Designing an antibody Fv against CyaY

The surface this antibody covers is a stretch of strands and loops, with a helix alongside, on the iron-sulfur cluster assembly protein CyaY from Spongiibacteraceae. All structures and outcomes here come from computation, and none from experiment.

Target sequence: MNDVEFNDNIDDLFATIEDAVDELDADVDCEISGGVLTLQCPDGSALIFSRQTATRELWLAARSGGFHYVWQNDEWYCARTEQTLADMLTEISREQIGEALQLN

Starting antibody: VH: QVQLVQSGAEVKKPGASVKVSCKASGYTFTDFKINWMRQAPGQGLEWMGWILPQDGETKYADKFQGRVTFTLDTSISTAYMELSRLRSDDTAVYYCARVGIKTKGFLYWGQGTLVTVSS VL: DVVMTQSPLSLPVTLGQPASISCRSSQSLLSSSGNTFLHWYLQKPGQSPQLLIYKVSNRASGVPDRFSGSGSGTDFTLKISRVEAEDVGVYYCMQKTQEPATFGQGTKLEIK

This is the structural model for those sequences.
């Protein structure tokens, strides 16, 4: 995967997250600035998605910890949790937002 | 494709230690945990824990805490399991395994290593 | 720890007949992501375990369609619609919803 493909995949992901947030009943603020997408959650916590172009990783910071994803088989995969981003985000959003953020 | 190849059978006396190797190929070694299981003769499978090659983090099942150590040599894509103070009931086949991405199940298994502790 | 209980532990079957294996967990295997990480393995004599069914009902690559899995919550079933000679071995259910991963005791399938 080259830098162009990586950034395109991240841009697609960020658009998908924005769309998913728009479908929530909960009051979640979504801001994209530079390479970072920030969700301000109702409980005062945040979910922060950071692109890491040098390593071609996506980083997620949540109340429960930090997670690093690599692009594997058309999915963002975390070795530590053995979960895809889609599955992990469903769990984390239930905890921090009160409803599941589903990435379709 | 993905392969896990383990070291050969071992015969040990009670009180000794054993070190089993698991050489991985066909994927990026640092991207997946290596899990360890064992199976005593005529018995079921038992999870022993895992090591994450990315940073060397380990998790040990409570039963083995204090007797088992997982280590790595990332230069040769190899994981190691060392079990100390062996007892006769440690006689088992020891397996390394890796999960599949979508399955979350142990999809790739080593061929197994028989460790016999003679008493 | 989640205890996995299989039934029966010994399963003699006539070739061509159906077989069914039950697996029960001591607590729900439904994760907060909505996944159920309940898997079935076959260990043929002298071999490593092989993944047959993952996440309750999905067949692993290369597994014949005579194998099917079902269930939810705490109760799960593996079915073989028509047993063949190559199906002989020990079948294990395993959960990976919670750490530690835990296996059932195994069900030995034999041709009678």
């Amino acid at each position: 995967m080259n830098d162009v493909e990586f950034n395109d995949n991240i841009d697609d992901l960020f658009a998908t997250i924005e769309d998913a947030v728009d479908e929530l009943d909960a009051d979640v603020d979504c801001e994209i600035s530079g390479g970072v997408l920030t969700l301000q959650c109702p409980d005062g916590s945040a979910l922060i998605f950071s692109r890491q172009t040098a390593t071609r990783e996506l980083w997620l910071a949540a109340r429960s910890g930090g997670f690093h994803y690599v692009w594997q088989n058309d999915e963002w995969y975390c070795a530590r949790t053995e979960q895809t981003l889609a599955d992990m985000l469903t769990e984390i959003s239930r905890e921090q937002i009160g409803e599941a953020l589903q990435l379709n | 494709q993905v392969q896990l190849v383990q070291s050969g059978a071992e015969v040990k006396k009670p009180g000794a230690s054993v070190k089993v190797s698991c050489k991985a190929s066909g994927y990026t070694f640092t991207d997946f945990k290596i899990n360890w299981m064992r199976q005593a003769p005529g018995q079921g499978l038992e999870w022993m824990g895992w090591i994450l090659p990315q940073d060397g983090e380990t998790k040990y099942a409570d039963k083995f805490q204090g007797r088992v150590t997982f280590t790595l040599d990332t230069s040769i894509s190899t994981a190691y399991m060392e079990l100390s103070r062996l007892r006769s009931d440690d006689t088992a086949v020891y397996y390394c395994a890796r999960v599949g991405i979508k399955t979350k199940g142990f999809l790739y298994w080593g061929q197994g290593t028989l460790v016999t502790v003679s008493s | 720890d989640v205890v996995m209980t299989q039934s029966p532990l010994s399963l003699p079957v006539t070739l061509g007949q159906p077989a069914s294996i039950s697996c029960r967990s001591s607590q729900s295997l439904l994760s907060s992501s909505g996944n159920t990480f309940l898997h079935w393995y076959l260990q043929k004599p002298g071999q490593s375990p092989q993944l047959l069914i993952y996440k309750v009902s999905n067949r692993a690559s290369g597994v014949p369609d005579r194998f099917s899995g079902s269930g939810s919550g705490t109760d799960f079933t593996l079915k073989i619609s028509r047993v063949e000679a190559e199906d002989v071995g020990v079948y294990y259910c395993m959960q990976k919803t919670q750490e530690p991963a835990t296996f059932g005791q195994g069900t030995k399938l034999e041709i009678k």

Numbering runs sequentially along each chain and follows no antibody scheme. The target's strands present Q72, Y77 and E82, a loop carries A79 and R80, and the helix offers D87, E91 and R94. We compare each design with the parent, the best design so far.

1. Suppose we can only afford mutations that improve predicted binding. Does heavy-chain T30→L/K33→Y qualify? It doesn't; predicted binding falls sharply. In the parent, heavy-chain K33 hydrogen-bonds to the backbone of target R80 and lies against R80 and E82, while heavy-chain T30 makes no steady contact. The mutant cannot be placed reliably on the target. Losing the lysine is the likelier cause, but the pair leaves that open.

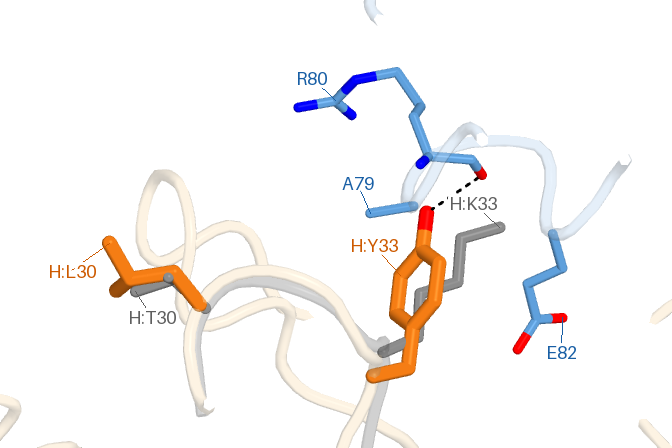
Heavy-chain T30→L/K33→Y near target A79, R80 and E82, with old side chains gray, new ones orange and target residues blue. Here and below, any dashes link polar atoms that lie close in one sampled model; the text follows the consensus of the predictions, so the two can differ.

2. Does heavy-chain Q54→E push affinity up or down? Up, by prediction, and this becomes the parent. The glutamine in CDR-H2 only grazes target R80, whereas glutamate, similar in size but negatively charged, forms a salt bridge with it.

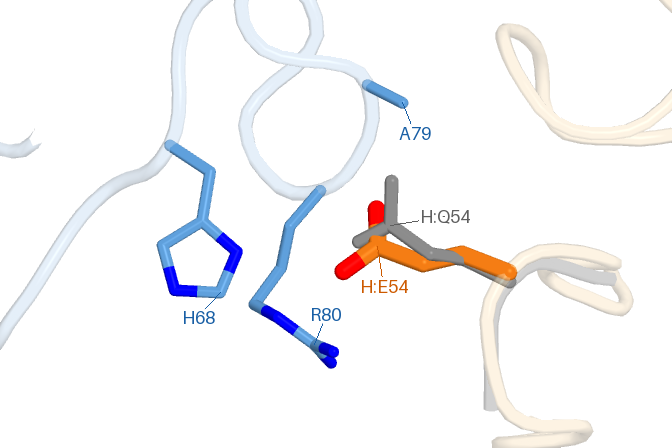
Heavy-chain Q54→E near target H68, A79 and R80.

3. Should heavy-chain L52→T go into affinity maturation? No; it is predicted to undermine binding severely. Leucine rests against target A79 and R80, and with threonine no dependable complex emerges. The shorter, more polar side chain probably covers this loop poorly.

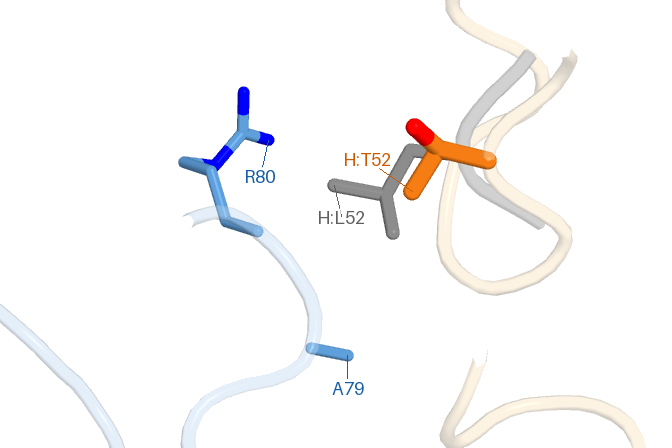
Heavy-chain L52→T beside target A79 and R80.

4. Does light-chain S33→W earn a place in our budget? It doesn't; computed binding drops steeply. Serine touches T90 and E91 on the target helix, while tryptophan touches D87 and E91 and hydrogen-bonds to E91. Elsewhere, however, heavy-chain E54 loses its bridge to target R80, and light-chain S32 its backbone hydrogen bond to target R94. The bulky ring may shift the whole antibody.

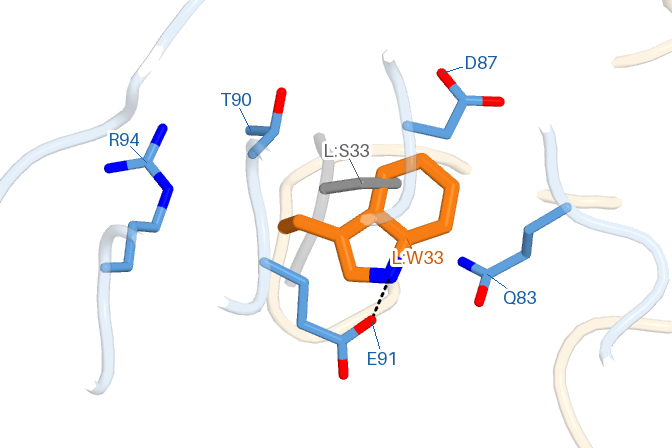
Light-chain S33→W near target D87, T90, E91 and R94.

5. Which way would you expect heavy-chain I101→V to move affinity? Up, in the model, so we carry it forward. Isoleucine in CDR-H3 sits against target Q72, N73 and Y77; valine keeps these and adds E75. Light-chain S32 also gains a hydrogen bond to target E91, though light-chain S33 leaves target T90. A smaller hydrophobic group perhaps lets the loop settle closer.

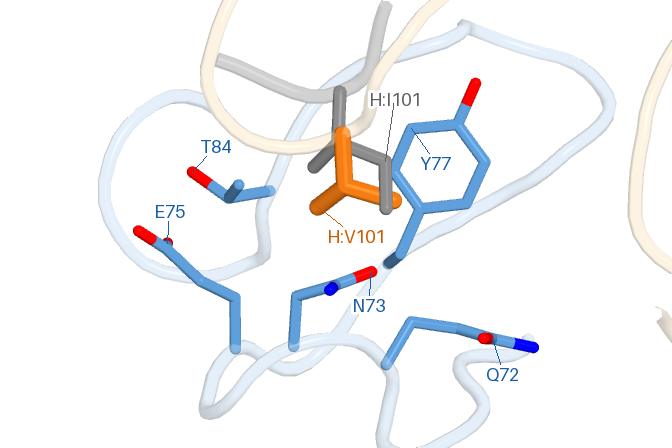
Heavy-chain I101→V among target Q72, N73, E75 and Y77.

6. Does light-chain S33→N belong in the maturation round? It is optional; predicted binding seems unaffected, and the parent stays. Asparagine keeps serine's contacts with target D87 and E91 and adds T90. A modest polar side chain apparently fits beside the helix, but the extra contact brings no clear benefit.

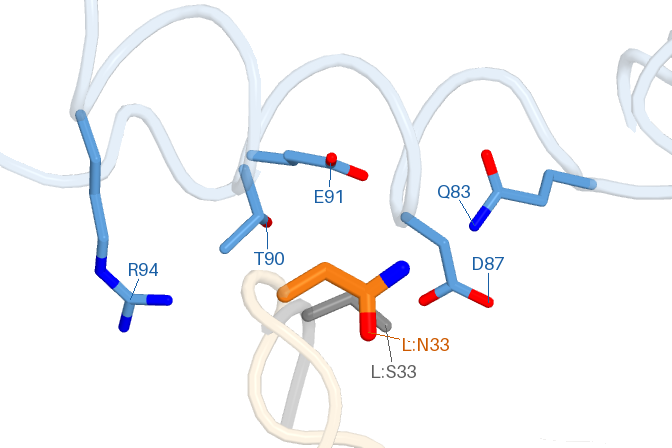
Light-chain S33→N near target D87, T90 and E91.

7. Is heavy-chain F32→Y worth paying for? It isn't; modelled binding goes down. Both rings lie against target Q72 and Y77, and tyrosine adds a hydrogen bond to Q72. Meanwhile, heavy-chain E54 loses the hydrogen bond to target H68 and the bridge to R80 that it makes in the parent. Accommodating the hydroxyl may disturb the fit elsewhere.

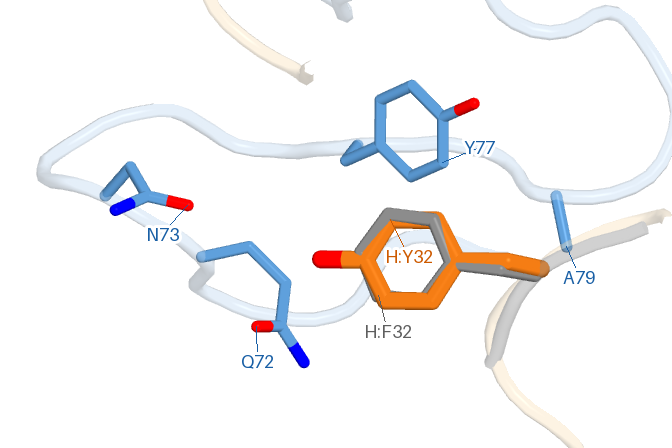
Heavy-chain F32→Y beside target Q72 and Y77.

8. Does heavy-chain D31→N/light-chain N35→K raise or lower affinity? It lowers predicted affinity greatly. In the parent, the aspartate hydrogen-bonds to target Q72 and the asparagine to target D87; the mutant has no trustworthy placement. Lysine near an acid sounds attractive, but it may be too long here. We cannot tell which mutation does the damage.

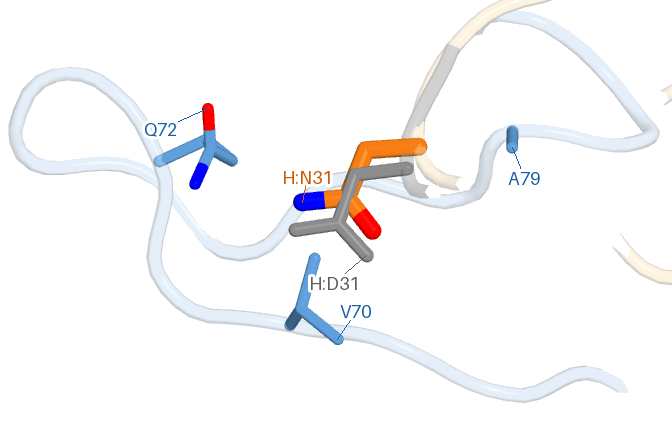
Heavy-chain D31→N near target V70, Q72 and A79.

9. Should we take heavy-chain K33→M into maturation? We could, but computed binding hardly moves, so lysine stays. Methionine gives up the hydrogen bond to the target's R80 backbone yet still lies along R80 and E82. Elsewhere, heavy-chain N35 gains a hydrogen bond to target E82, heavy-chain K104 meets target Q83, and light-chain K55 bridges to target D87. These may compensate, or a long, flexible shape may matter more here than charge.

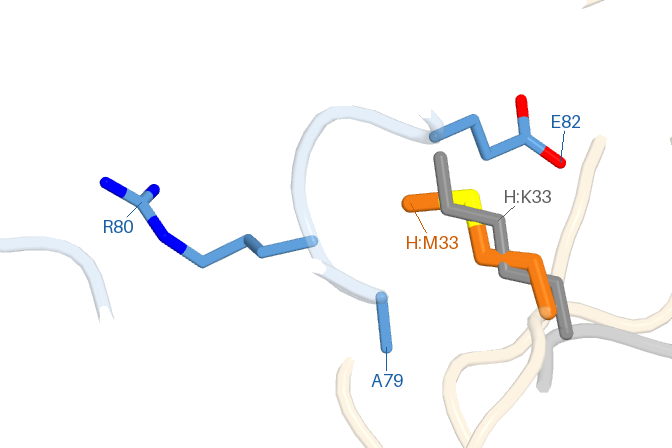
Heavy-chain K33→M near target A79, R80 and E82.

10. Does heavy-chain F32→R/light-chain N35→D qualify for our budget? It doesn't; binding is predicted to be far weaker. The parent's ring contacts with target Q72 and Y77 and its hydrogen bond to target D87 give way to an uncertain complex. Arginine replaces an aromatic surface with a charge, and aspartate could repel D87. Either or both may be responsible.

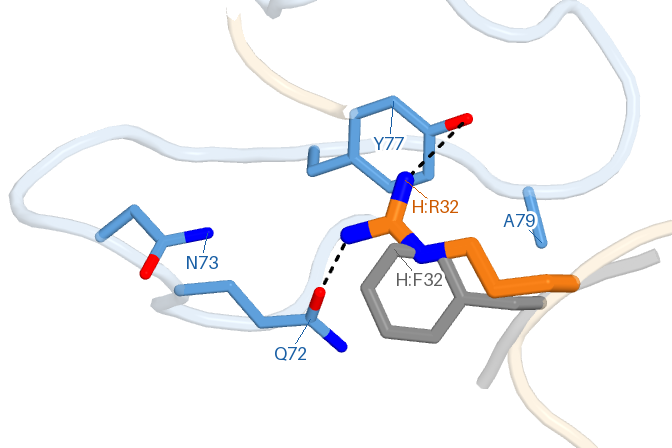
Heavy-chain F32→R near target Q72, N73, Y77 and A79.

11. What is your view of heavy-chain K102→G/light-chain S32→G: up or down? Predicted affinity goes up, and both mutations enter the parent. The lysine, which bridges to target E75 in the starting design, by now only brushes N73 and E75; its replacement skims Y77, T84 and D87. The serine hydrogen-bonds to target E91 and, through backbone, R94, whereas glycine there has only faint contacts. The contacts don't explain the gain, though extra backbone freedom might.

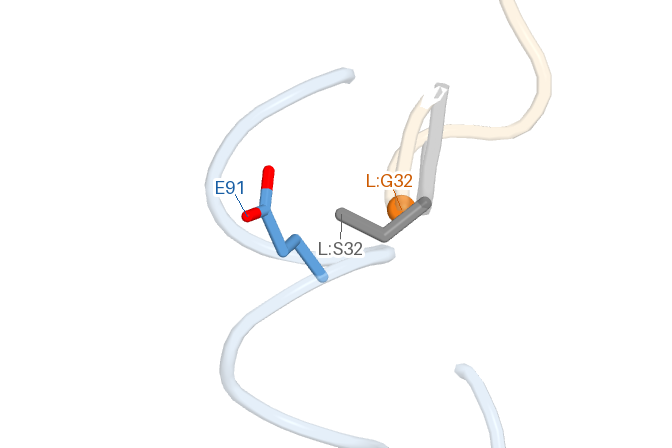
Light-chain S32→G beside target E91.

12. Should heavy-chain E54→Q join the maturation round? It is optional; modelled binding is about the same, and glutamate stays. Glutamine surrenders the hydrogen bond to target H68 and the bridge to R80, merely grazing A79 and R80. Since the opposite swap helps in design 2, the value of this charge seems to depend on the rest of the interface.

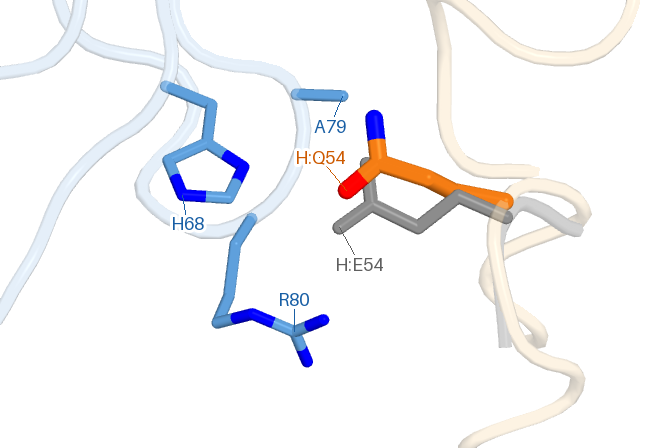
Heavy-chain E54→Q near target H68, A79 and R80.

13. Would you spend the budget on heavy-chain E57→W? It doesn't qualify; predicted binding is flat, and we keep the parent. Tryptophan leans against target R80 in place of glutamate's salt bridge, and heavy-chain E54 loses its bridge too. An aromatic face suits arginine, which may offset the lost charge pairing.

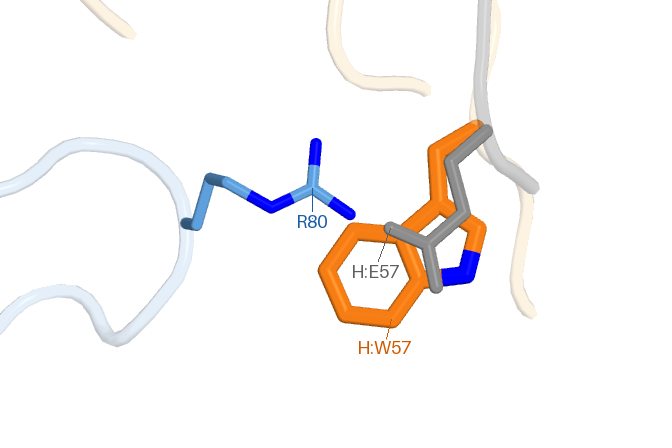
Heavy-chain E57→W beside target R80.

14. Does heavy-chain G102→V send affinity up or down? Down, according to the prediction. Glycine's faint contacts with target Y77, T84 and D87 become a faint contact with N73, and heavy-chain K104 leaves target E82 to bridge with D87. Branched valine may restrict a loop shape that glycine allows.

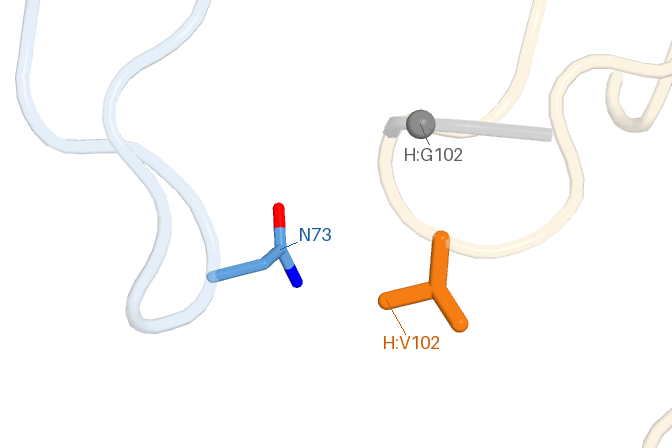
Heavy-chain G102→V near target N73, with the old binder laid onto the new pose.

15. Is heavy-chain L52→W/E54→N a candidate for maturation? No; it is expected to weaken binding badly. Tryptophan meets target A79 and R80 as leucine does, but asparagine loses glutamate's hold on H68 and R80. Heavy-chain D31 newly touches target V70. Because losing that charge costs little in design 12, the large ring is suspect, although neither mutation is tested alone.

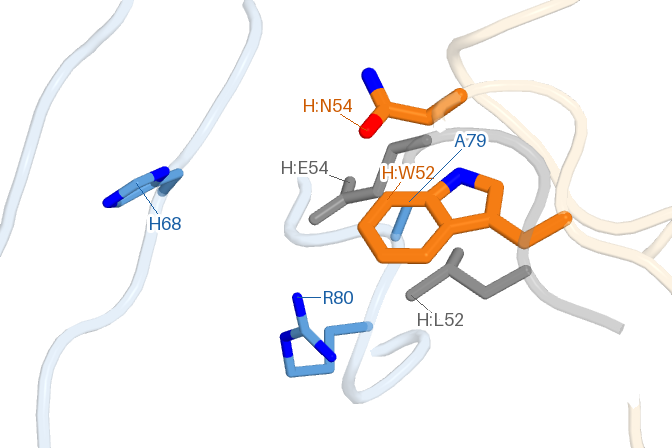
Heavy-chain L52→W/E54→N near target H68, A79 and R80.

16. Does light-chain G32→A meet our rule for spending? It doesn't; computed binding is level, so glycine stays. Where glycine only skims target T90, E91 and R94, alanine rests against E91 and makes a backbone hydrogen bond with R94. Either small residue seems acceptable.

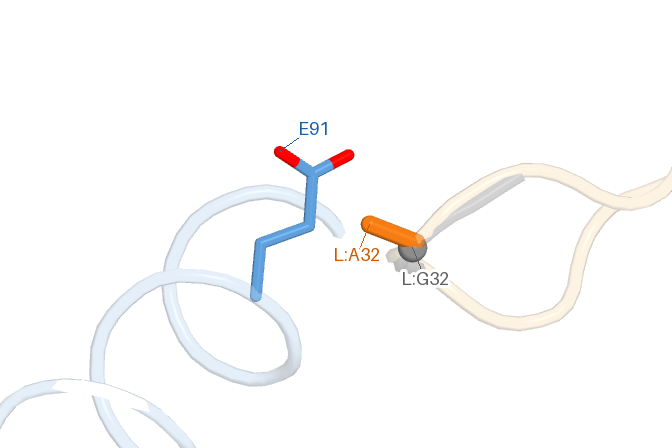
Light-chain G32→A beside target E91.

The best of the series is design 11, which carries heavy-chain Q54→E/I101→V/K102→G and light-chain S32→G and is predicted to bind far better than the start.

Its sequence: VH: QVQLVQSGAEVKKPGASVKVSCKASGYTFTDFKINWMRQAPGQGLEWMGWILPEDGETKYADKFQGRVTFTLDTSISTAYMELSRLRSDDTAVYYCARVGVGTKGFLYWGQGTLVTVSS VL: DVVMTQSPLSLPVTLGQPASISCRSSQSLLSGSGNTFLHWYLQKPGQSPQLLIYKVSNRASGVPDRFSGSGSGTDFTLKISRVEAEDVGVYYCMQKTQEPATFGQGTKLEIK

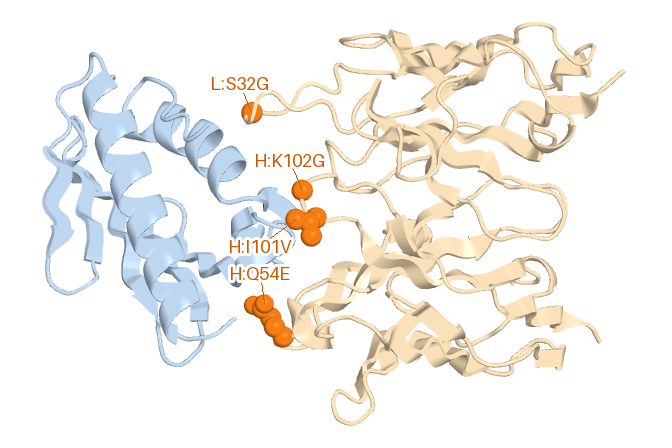
The whole final complex, with the target pale blue, the binder pale orange and side chains that differ from the start as orange spheres.

So what does this target want? Around its R80 loop, the predictions favor leucine at heavy-chain 52, a long, flexible side chain at heavy-chain 33, and acids at heavy-chain 54, 55 and 57, though glutamine at 54 or tryptophan at 57 can serve. Against target Q72 and Y77, they favor heavy-chain F32 and compact, hydrophobic V101, with glycine next door at 102. Heavy-chain D31 hydrogen-bonds to target Q72, while light-chain K96 pairs with target E82 and heavy-chain K104 lies against it. Along the helix, they favor small residues at light-chain 32 and 33, and keeping light-chain N35 for its hydrogen bond to target D87.

They disfavor threonine at heavy-chain 52, tyrosine at heavy-chain 32, valine at heavy-chain 102 and tryptophan at light-chain 33. They also counsel caution with the paired mutations of designs 1, 8, 10 and 15, and with judging any new hydrogen bond before seeing what the rest of the interface gives up.